# Tuning a minibinder against a ubiquitin-like domain-containing protein

The target was a ubiquitin-like domain-containing protein from Alphaproteobacteria.

Target sequence: MTHIVFIAVQGHDRLVEVDLPENASIEIVHATVKATGIEIDQEFILFHDEDDEPIEWQGHKRPHRIKHGAKLHLARCRKIDVTIHYLEQTKHHSFAPGARVRRVKTWAVDHFKLAKRDAAEHVLQVCGGTDRPPTDTPLHKLVKHGHCELCFDLVPDIRVEG

Starting minibinder sequence: NRSREELRAAAETFVLAFADLEERGDATEEEYEGVRRVFAESAGPRLARKFADRVRLMVASGIDIRLDLEDVLEFFDRILDQ

Modelled complex:
């Protein structure tokens, strides 16, 4: 039995829709994704949605079942090391590659102890520039090729000017 | 009835309208059906139903259909190619 699944691949801009058997091995997943023209290797790890741990095939008596409509991530990074700056403070935390930017913001506002009103007025901005990624962006889409780290500034949202 | 480019533009309008309903958080099934029926005026009822079902699956899967709009429209292209 095959299911439609959606896969985001680290290093590739496009979301892929493929048919996979519910008991697909990691080798089948890799082969299916390669058949769409995406370049990946054996080191890519499969994650379900925002799960902190990868789908593990080796050592299990029963493989994970891939459900119809699953949102998956193929990533080289096992974890992404995130640095977040707020005012004069800096904090560090590792997130799964499928985690969204909004999860990082939630973590940051909690750990920097922002009041709810102030939290709503802040956004994450990539360090060293002005890029403010949409909150549903998976973290692996933001890392540079060959890297597994990100840096954000927690900053006030843009004020109206003019 | 319509050219492929006109169908794709109608699909884009449908996806954006669907995204608006999702972002409200309180949209009724009648509102979702209304958006699909407008799309069906361009695409016909079978294609509109098929694509609407696929978009619902994407949303249920946690896909942000506004953020990934171009990917969603490429999936529409694949449906047209079938």
């Amino acid at each position: 039995m095959t299911h439609i699944v959606f896969i985001a691949v680290q290093g590739h801009d496009r979301l892929v829709e493929v048919d996979l058997p519910e008991n697909a091995s990691i080798e089948i997943v890799h082969a299916t994704v390669k058949a769409t023209g995406i370049e990946i290797d054996q080191e890519f790890i499969l994650f379900h949605d925002e799960d902190d741990e990868p789908i593990e095939w080796q050592g299990h008596k029963r493989p994970h079942r891939i459900k119809h409509g699953a949102k998956l991530h193929l990533a080289r990074c096992r974890k992404i090391d995130v640095t977040i700056h707020y005012l004069e403070q800096t904090k560090h935390h590792s997130f799964a590659p499928g985690a969204r930017v909004r999860r990082v913001k939630t973590w940051a506002v909690d750990h920097f102890k922002l009041a709810k009103r102030d939290a709503a007025e802040h956004v994450l901005q990539v360090c060293g520039g002005t890029d403010r990624p949409p909150t549903d962006t998976p973290l692996h889409k933001l890392v540079k090729h060959g890297h597994c780290e990100l840096c954000f500034d927690l900053v006030p949202d843009i004020r109206v000017e003019g | 009835n319509r050219s492929r480019e006109e169908l794709r533009a109608a699909a884009e309008t449908f996806v954006l309208a669907f995204a608006d309903l999702e972002e409200r958080g309180d949209a009724t099934e009648e509102e979702y059906e209304g958006v699909r029926r407008v799309f069906a005026e361009s695409a016909g009822p079978r294609l509109a139903r098929k694509f609407a079902d696929r978009v619902r699956l994407m949303v249920a899967s946690g896909i942000d259909i506004r953020l990934d709009l171009e990917d969603v429209l490429e999936f529409f292209d694949r449906i047209l190619d079938q």

All structures and binding outcomes described here were predicted by computer, and none was measured in an experiment.

## The surface around the target's Phe6

The first mutant combined Met58Tyr and Ile63Tyr. Met58, on the binder's third helix, rested against the target's Phe6, while Ile63, in the following loop, touched the target's Phe6, Leu15 and Lys71. Predicted affinity was lower than that of the starting design, which remained the parent sequence, the best design so far. No reliable pose emerged. Two tyrosines may have crowded Phe6, though neither could be blamed individually.

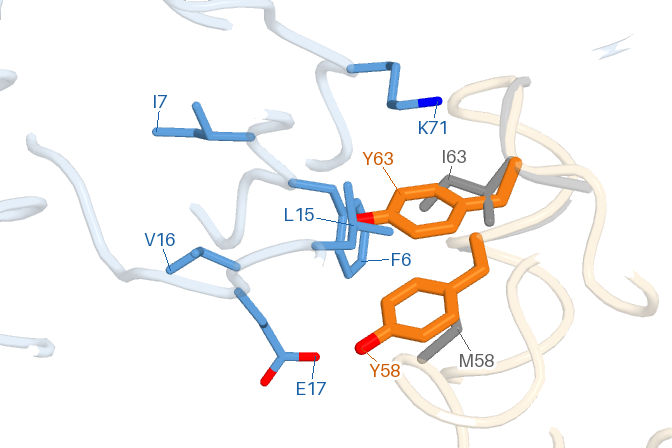
Met58Tyr and Ile63Tyr laid onto the parent's pose, with old side chains in gray, new ones in orange and target residues, including Phe6, Leu15 and Lys71, in blue. Here and below, any dashes link polar atoms that lie close in one sampled model; a bond that most other predictions lack is treated as absent in the text.

Leu57Phe changed a helix 3 residue nestled among the target's Ile4, Phe6, His68 and Gly69. Relative to the parent sequence, modelled binding deteriorated. The mutant could not be placed with confidence, perhaps because a rigid ring fitted poorly in the leucine's space.

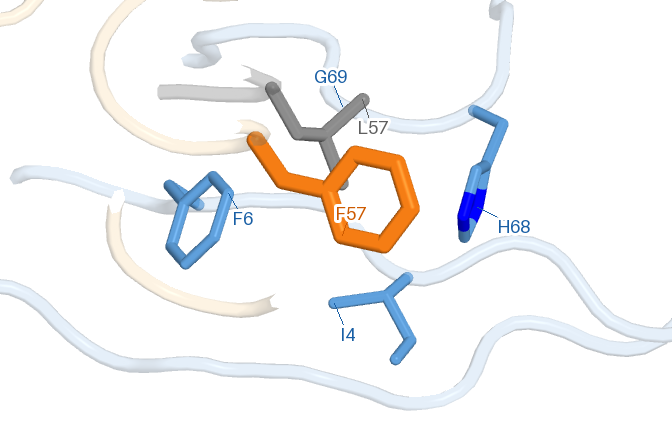
Leu57Phe beside the target's Ile4, Phe6, His68 and Gly69.

Phe75Trp and Arg78Leu came together on helix 4. Phe75 lay against the target's Phe6, Leu15, Val16 and Glu17, and Arg78 hydrogen-bonded to the backbone of that glutamate. The pair shifted predicted binding unfavorably and was dropped. With the pose uncertain, the larger ring, the missing hydrogen bond donor or both could have been responsible.

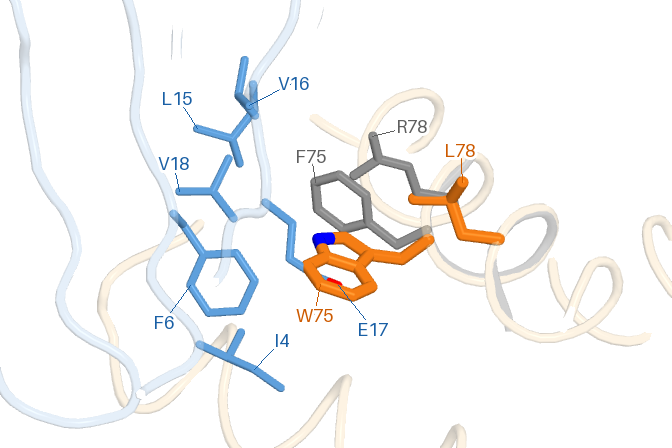
Phe75Trp and Arg78Leu laid onto the parent's pose, near the target's Phe6, Leu15, Val16 and Glu17.

## Helix 4 and the loop before it

Glu74Ser replaced a helix 4 glutamate that leaned on the target's loop residue Arg14 and formed a salt bridge with it. The result was a large improvement in computed binding, and this mutant became the parent sequence. Ser74 made no lasting contact with the target, so the contacts did not explain the gain. In general, though, an exposed salt bridge can be worth little once its partners have shed water and lost mobility.

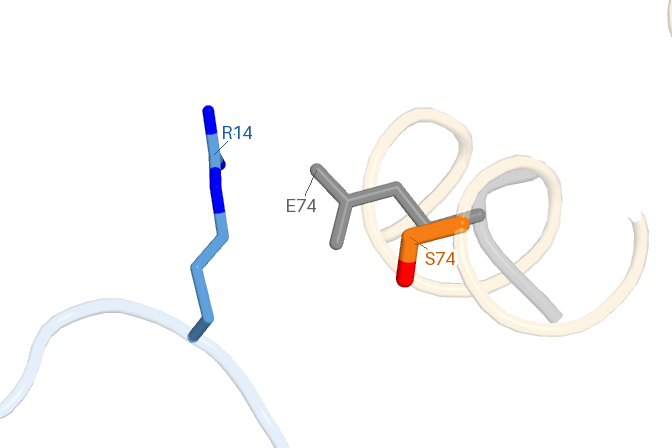
Glu74Ser beside the target's Arg14.

Phe75Tyr added a hydroxyl to the binder ring lying against the target's Phe6, Leu15, Val16 and Glu17. This mutant's predicted affinity was far lower than the parent's. It yielded no dependable pose, but the hydroxyl may have extended the ring into a space with no room or hydrogen bond partner for it.

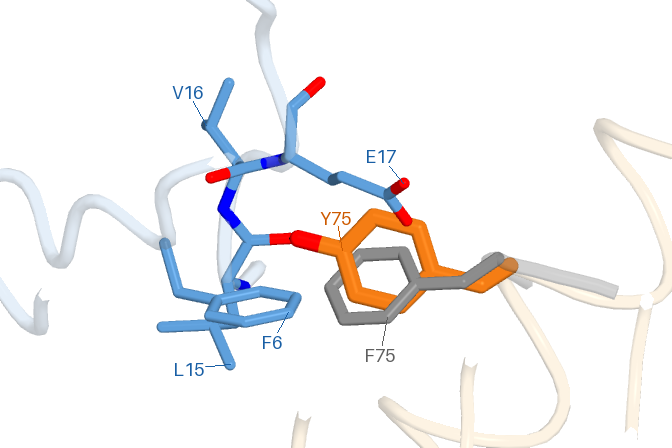
Phe75Tyr with the target's Phe6, Leu15, Val16 and Glu17.

Asp64Asn removed a negative charge from the binder's loop, close to the target's similarly charged Asp136. Modelled binding improved, and the substitution joined the parent sequence. Asn64 rested against Asp136 and hydrogen-bonded to it. An amide is about the size of a carboxylate but can donate hydrogen bonds, so the swap probably turned a repulsion into an attraction.

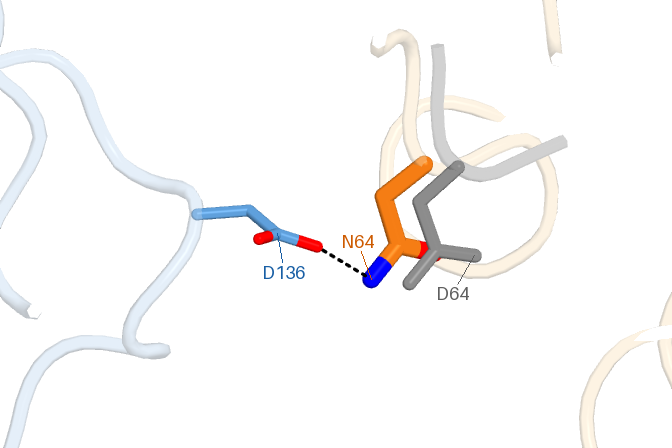
Asp64Asn next to the target's Asp136.

Phe75Ser took away the binder ring that covered the target's Phe6 and Leu15 through Glu17. It left predicted binding about where it was, and the parent kept phenylalanine. Ser75 hydrogen-bonded to Glu17, and the binder's Arg78 settled against the same residue. These new contacts may have made up for the lost nonpolar surface.

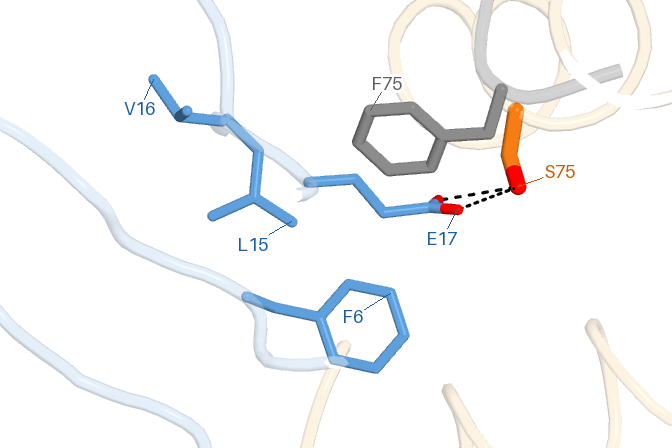
Phe75Ser with the target's Phe6, Leu15, Val16 and Glu17.

Ser74Asp put an acid back where the binder's serine only grazed the target's Arg14. It brought essentially no shift in computed binding, so serine stayed. Asp74 formed a salt bridge with Arg14, which suggested that charge pairing here roughly repaid its costs and no more.

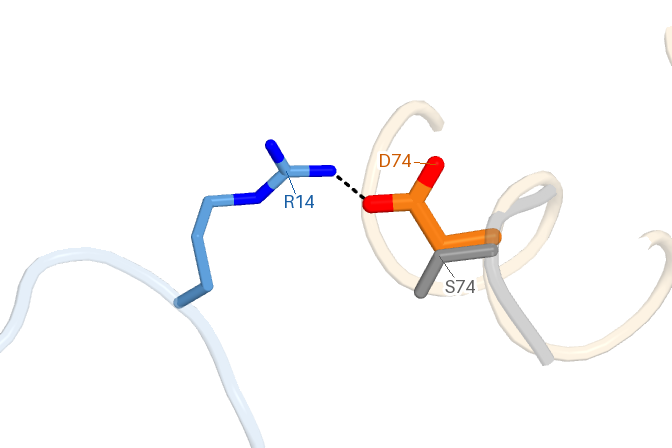
Ser74Asp beside the target's Arg14.

## Helix 3 and the neighboring face of helix 4

Leu57Arg introduced a positive charge where the binder's leucine met the target's Ile4, Phe6, His68 and Gly69. Expected affinity fell far below that of the parent sequence, and no trustworthy pose was found. This partly nonpolar patch probably offered little compensation for burying a charge. Arginine, like the earlier phenylalanine, may also have been too large.

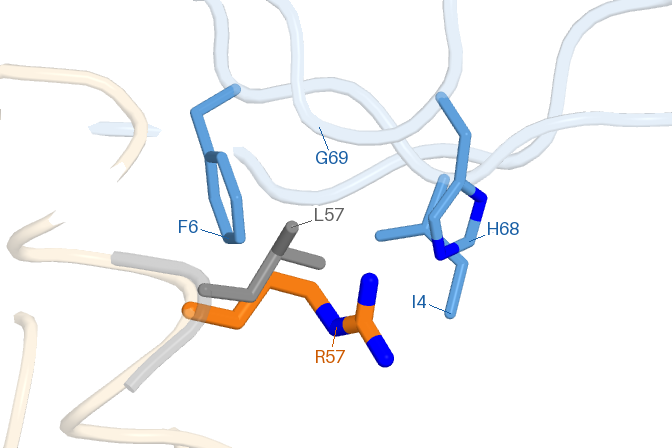
Leu57Arg among the target's Ile4, Phe6, His68 and Gly69.

Asp68Ala trimmed a helix 4 residue that only brushed the target's Leu15 and Lys141. Predicted binding weakened, and the parent kept its aspartate. Ala68 had no consistent target contact, and the binder's Asn64 no longer packed against the target's Asp136. The acid may have attracted Lys141 or helped position the nearby binder loop.

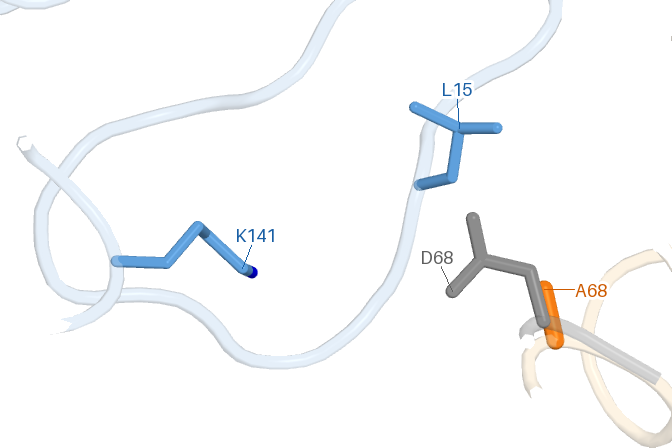
Asp68Ala near the target's Leu15 and Lys141.

Ser61Asp altered a helix 3 serine that touched the target's Phe6 and hydrogen-bonded to the backbone of its Gly69. Placed in the parent sequence, it shifted modelled binding sharply for the worse. The bound arrangement was uncertain, but aspartate is larger, charged and normally unable to donate a hydrogen bond, any of which could have mattered so close to a ring and a backbone.

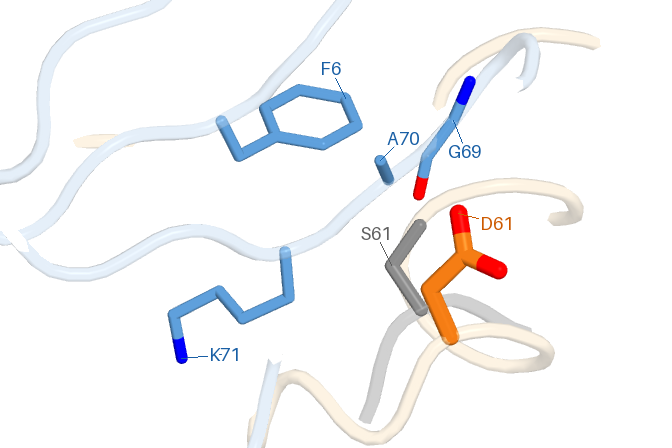
Ser61Asp laid onto the parent's pose, with the target's Phe6, Gly69, Ala70 and Lys71.

The next mutant paired Met58Val with Ser74Asp. The binder's Met58 lay on the target's Phe6, and Ser74 scarcely reached the target's Arg14. Together the substitutions gave an improvement in predicted binding, and both entered the parent sequence.

Val58 kept the Phe6 contact, and Asp74 formed a salt bridge with Arg14. Elsewhere in the binder, Arg78 met the target's Glu17, Phe75 lost touch with its Val16, and Arg8 came near its like-charged Arg14. Because Ser74Asp alone had been neutral, the compact valine, with less flexibility to lose than methionine, was a plausible contributor. It was never tested alone, however, and the gain may have needed both.

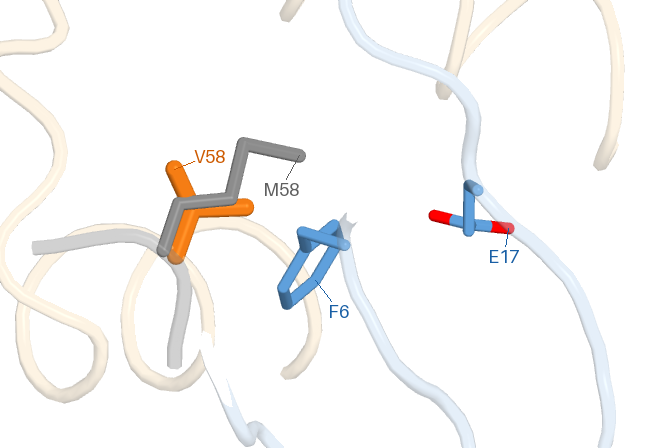
Met58Val with the target's Phe6 and Glu17.

## Along the target's Arg14 to Glu17

Asp74Tyr exchanged the binder acid paired with the target's Arg14 for an aromatic residue. Computed affinity was far lower than the parent's. Tyr74 lay against Arg14 without a salt bridge, the binder's Glu70 lost a backbone hydrogen bond with Arg14, and its Arg78 stopped packing against the target's Glu17. The binder's Arg8 also no longer sat near Arg14. Since serine had served without a charge, bulk seemed a likelier problem than the missing salt bridge alone.

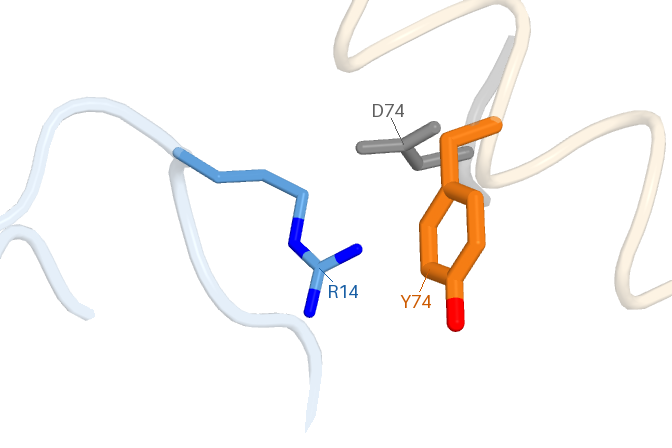
Asp74Tyr beside the target's Arg14.

Asp71Tyr changed a helix 4 residue that touched the target's Arg14 and Leu15, making a salt bridge to the first and a hydrogen bond to the backbone of the second. Relative to the parent sequence, predicted binding deteriorated greatly. Tyr71 reached the target's Phe6, Leu15 and Glu17 and hydrogen-bonded to Glu17, while the binder's Arg54 lost its packing against the target's Ile4 and Glu17. The ring apparently made its contacts at the expense of existing ones.

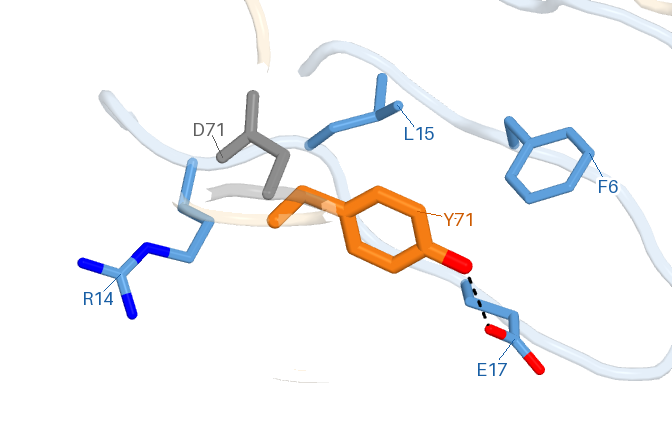
Asp71Tyr with the target's Phe6, Arg14, Leu15 and Glu17.

Phe75Gly removed a binder side chain that, in this parent, rested on the target's Phe6 and Glu17. The substitution lowered modelled binding steeply and was not kept. No convincing pose remained. Unlike serine, glycine had no hydroxyl to offer in place of the ring, and it may also have loosened the helix here.

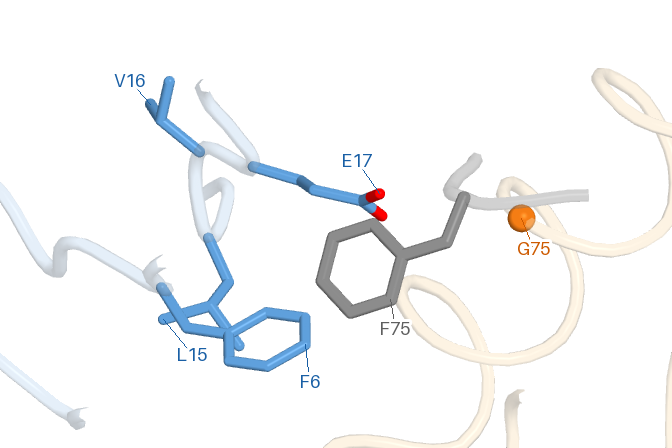
Phe75Gly with the target's Phe6, Leu15, Val16 and Glu17.

Asp71Gly removed the binder side chain that paired with the target's Arg14 and hydrogen-bonded to its Leu15 backbone. What followed was an improvement in predicted binding, and the substitution was carried forward. Gly71 made only glancing contact with those residues. The binder's Glu70 traded its backbone hydrogen bond with Arg14 for packing and a salt bridge, and Phe75 regained the target's Val16, although Arg54 lost its packing against the target's Glu17. Clearing space at position 71 may have let its neighbors fit more closely.

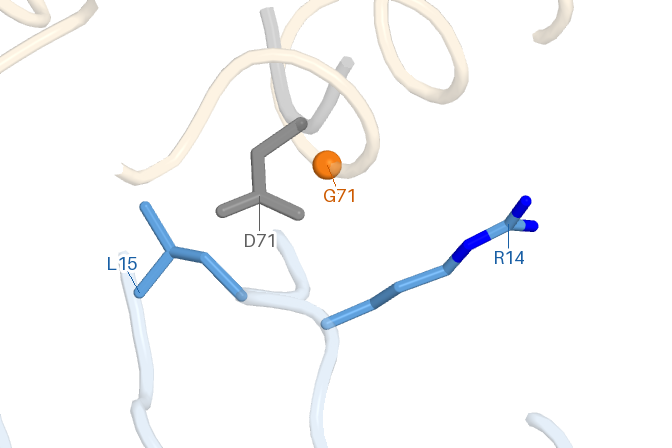
Asp71Gly near the target's Arg14 and Leu15.

## The interface as a whole

The best design carried Met58Val, Asp64Asn, Asp71Gly and Glu74Asp, and its predicted binding was far better than that of the starting design.

Final sequence: NRSREELRAAAETFVLAFADLEERGDATEEEYEGVRRVFAESAGPRLARKFADRVRLVVASGINIRLDLEGVLDFFDRILDQ

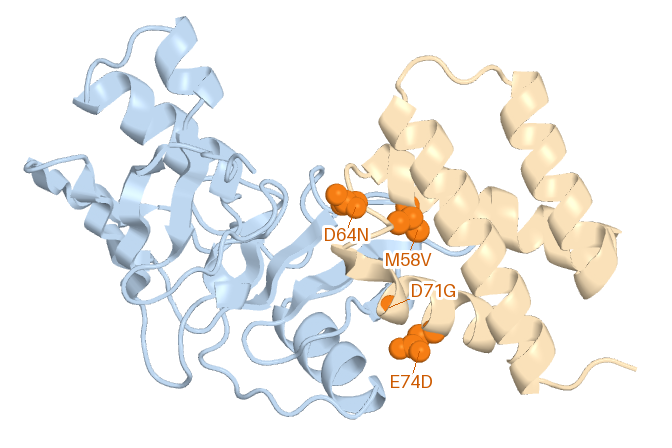
The final complex, with the target in pale blue, the binder in pale orange and side chains that differ from the start as orange spheres.

The predictions favored a closely fitted, mostly nonpolar patch around the target's Phe6, built from the binder's Leu57, Val58, Ile63 and Phe75, with the small Ser61 hydrogen-bonding to the target's Gly69 backbone. They argued against a ring or arginine at 57, an acid at 61 and paired tyrosines at 58 and 63. Position 75 accepted phenylalanine or serine, whereas tyrosine, glycine and tryptophan (tried only with Arg78Leu) fared worse.

Around that patch, the preferred design complemented the target's charges. The binder's neutral Asn64 suited the target's Asp136 better than an acid did. Its Asp68 paired with the target's Lys141, Glu70 and Asp74 with the target's Arg14, and Arg54 and Arg78 with the target's Glu17, with Arg78 also reaching Asp19. Near Arg14, the predictions favored small side chains over forming every possible salt bridge: glycine at binder position 71, serine or aspartate at 74, and tyrosine at neither.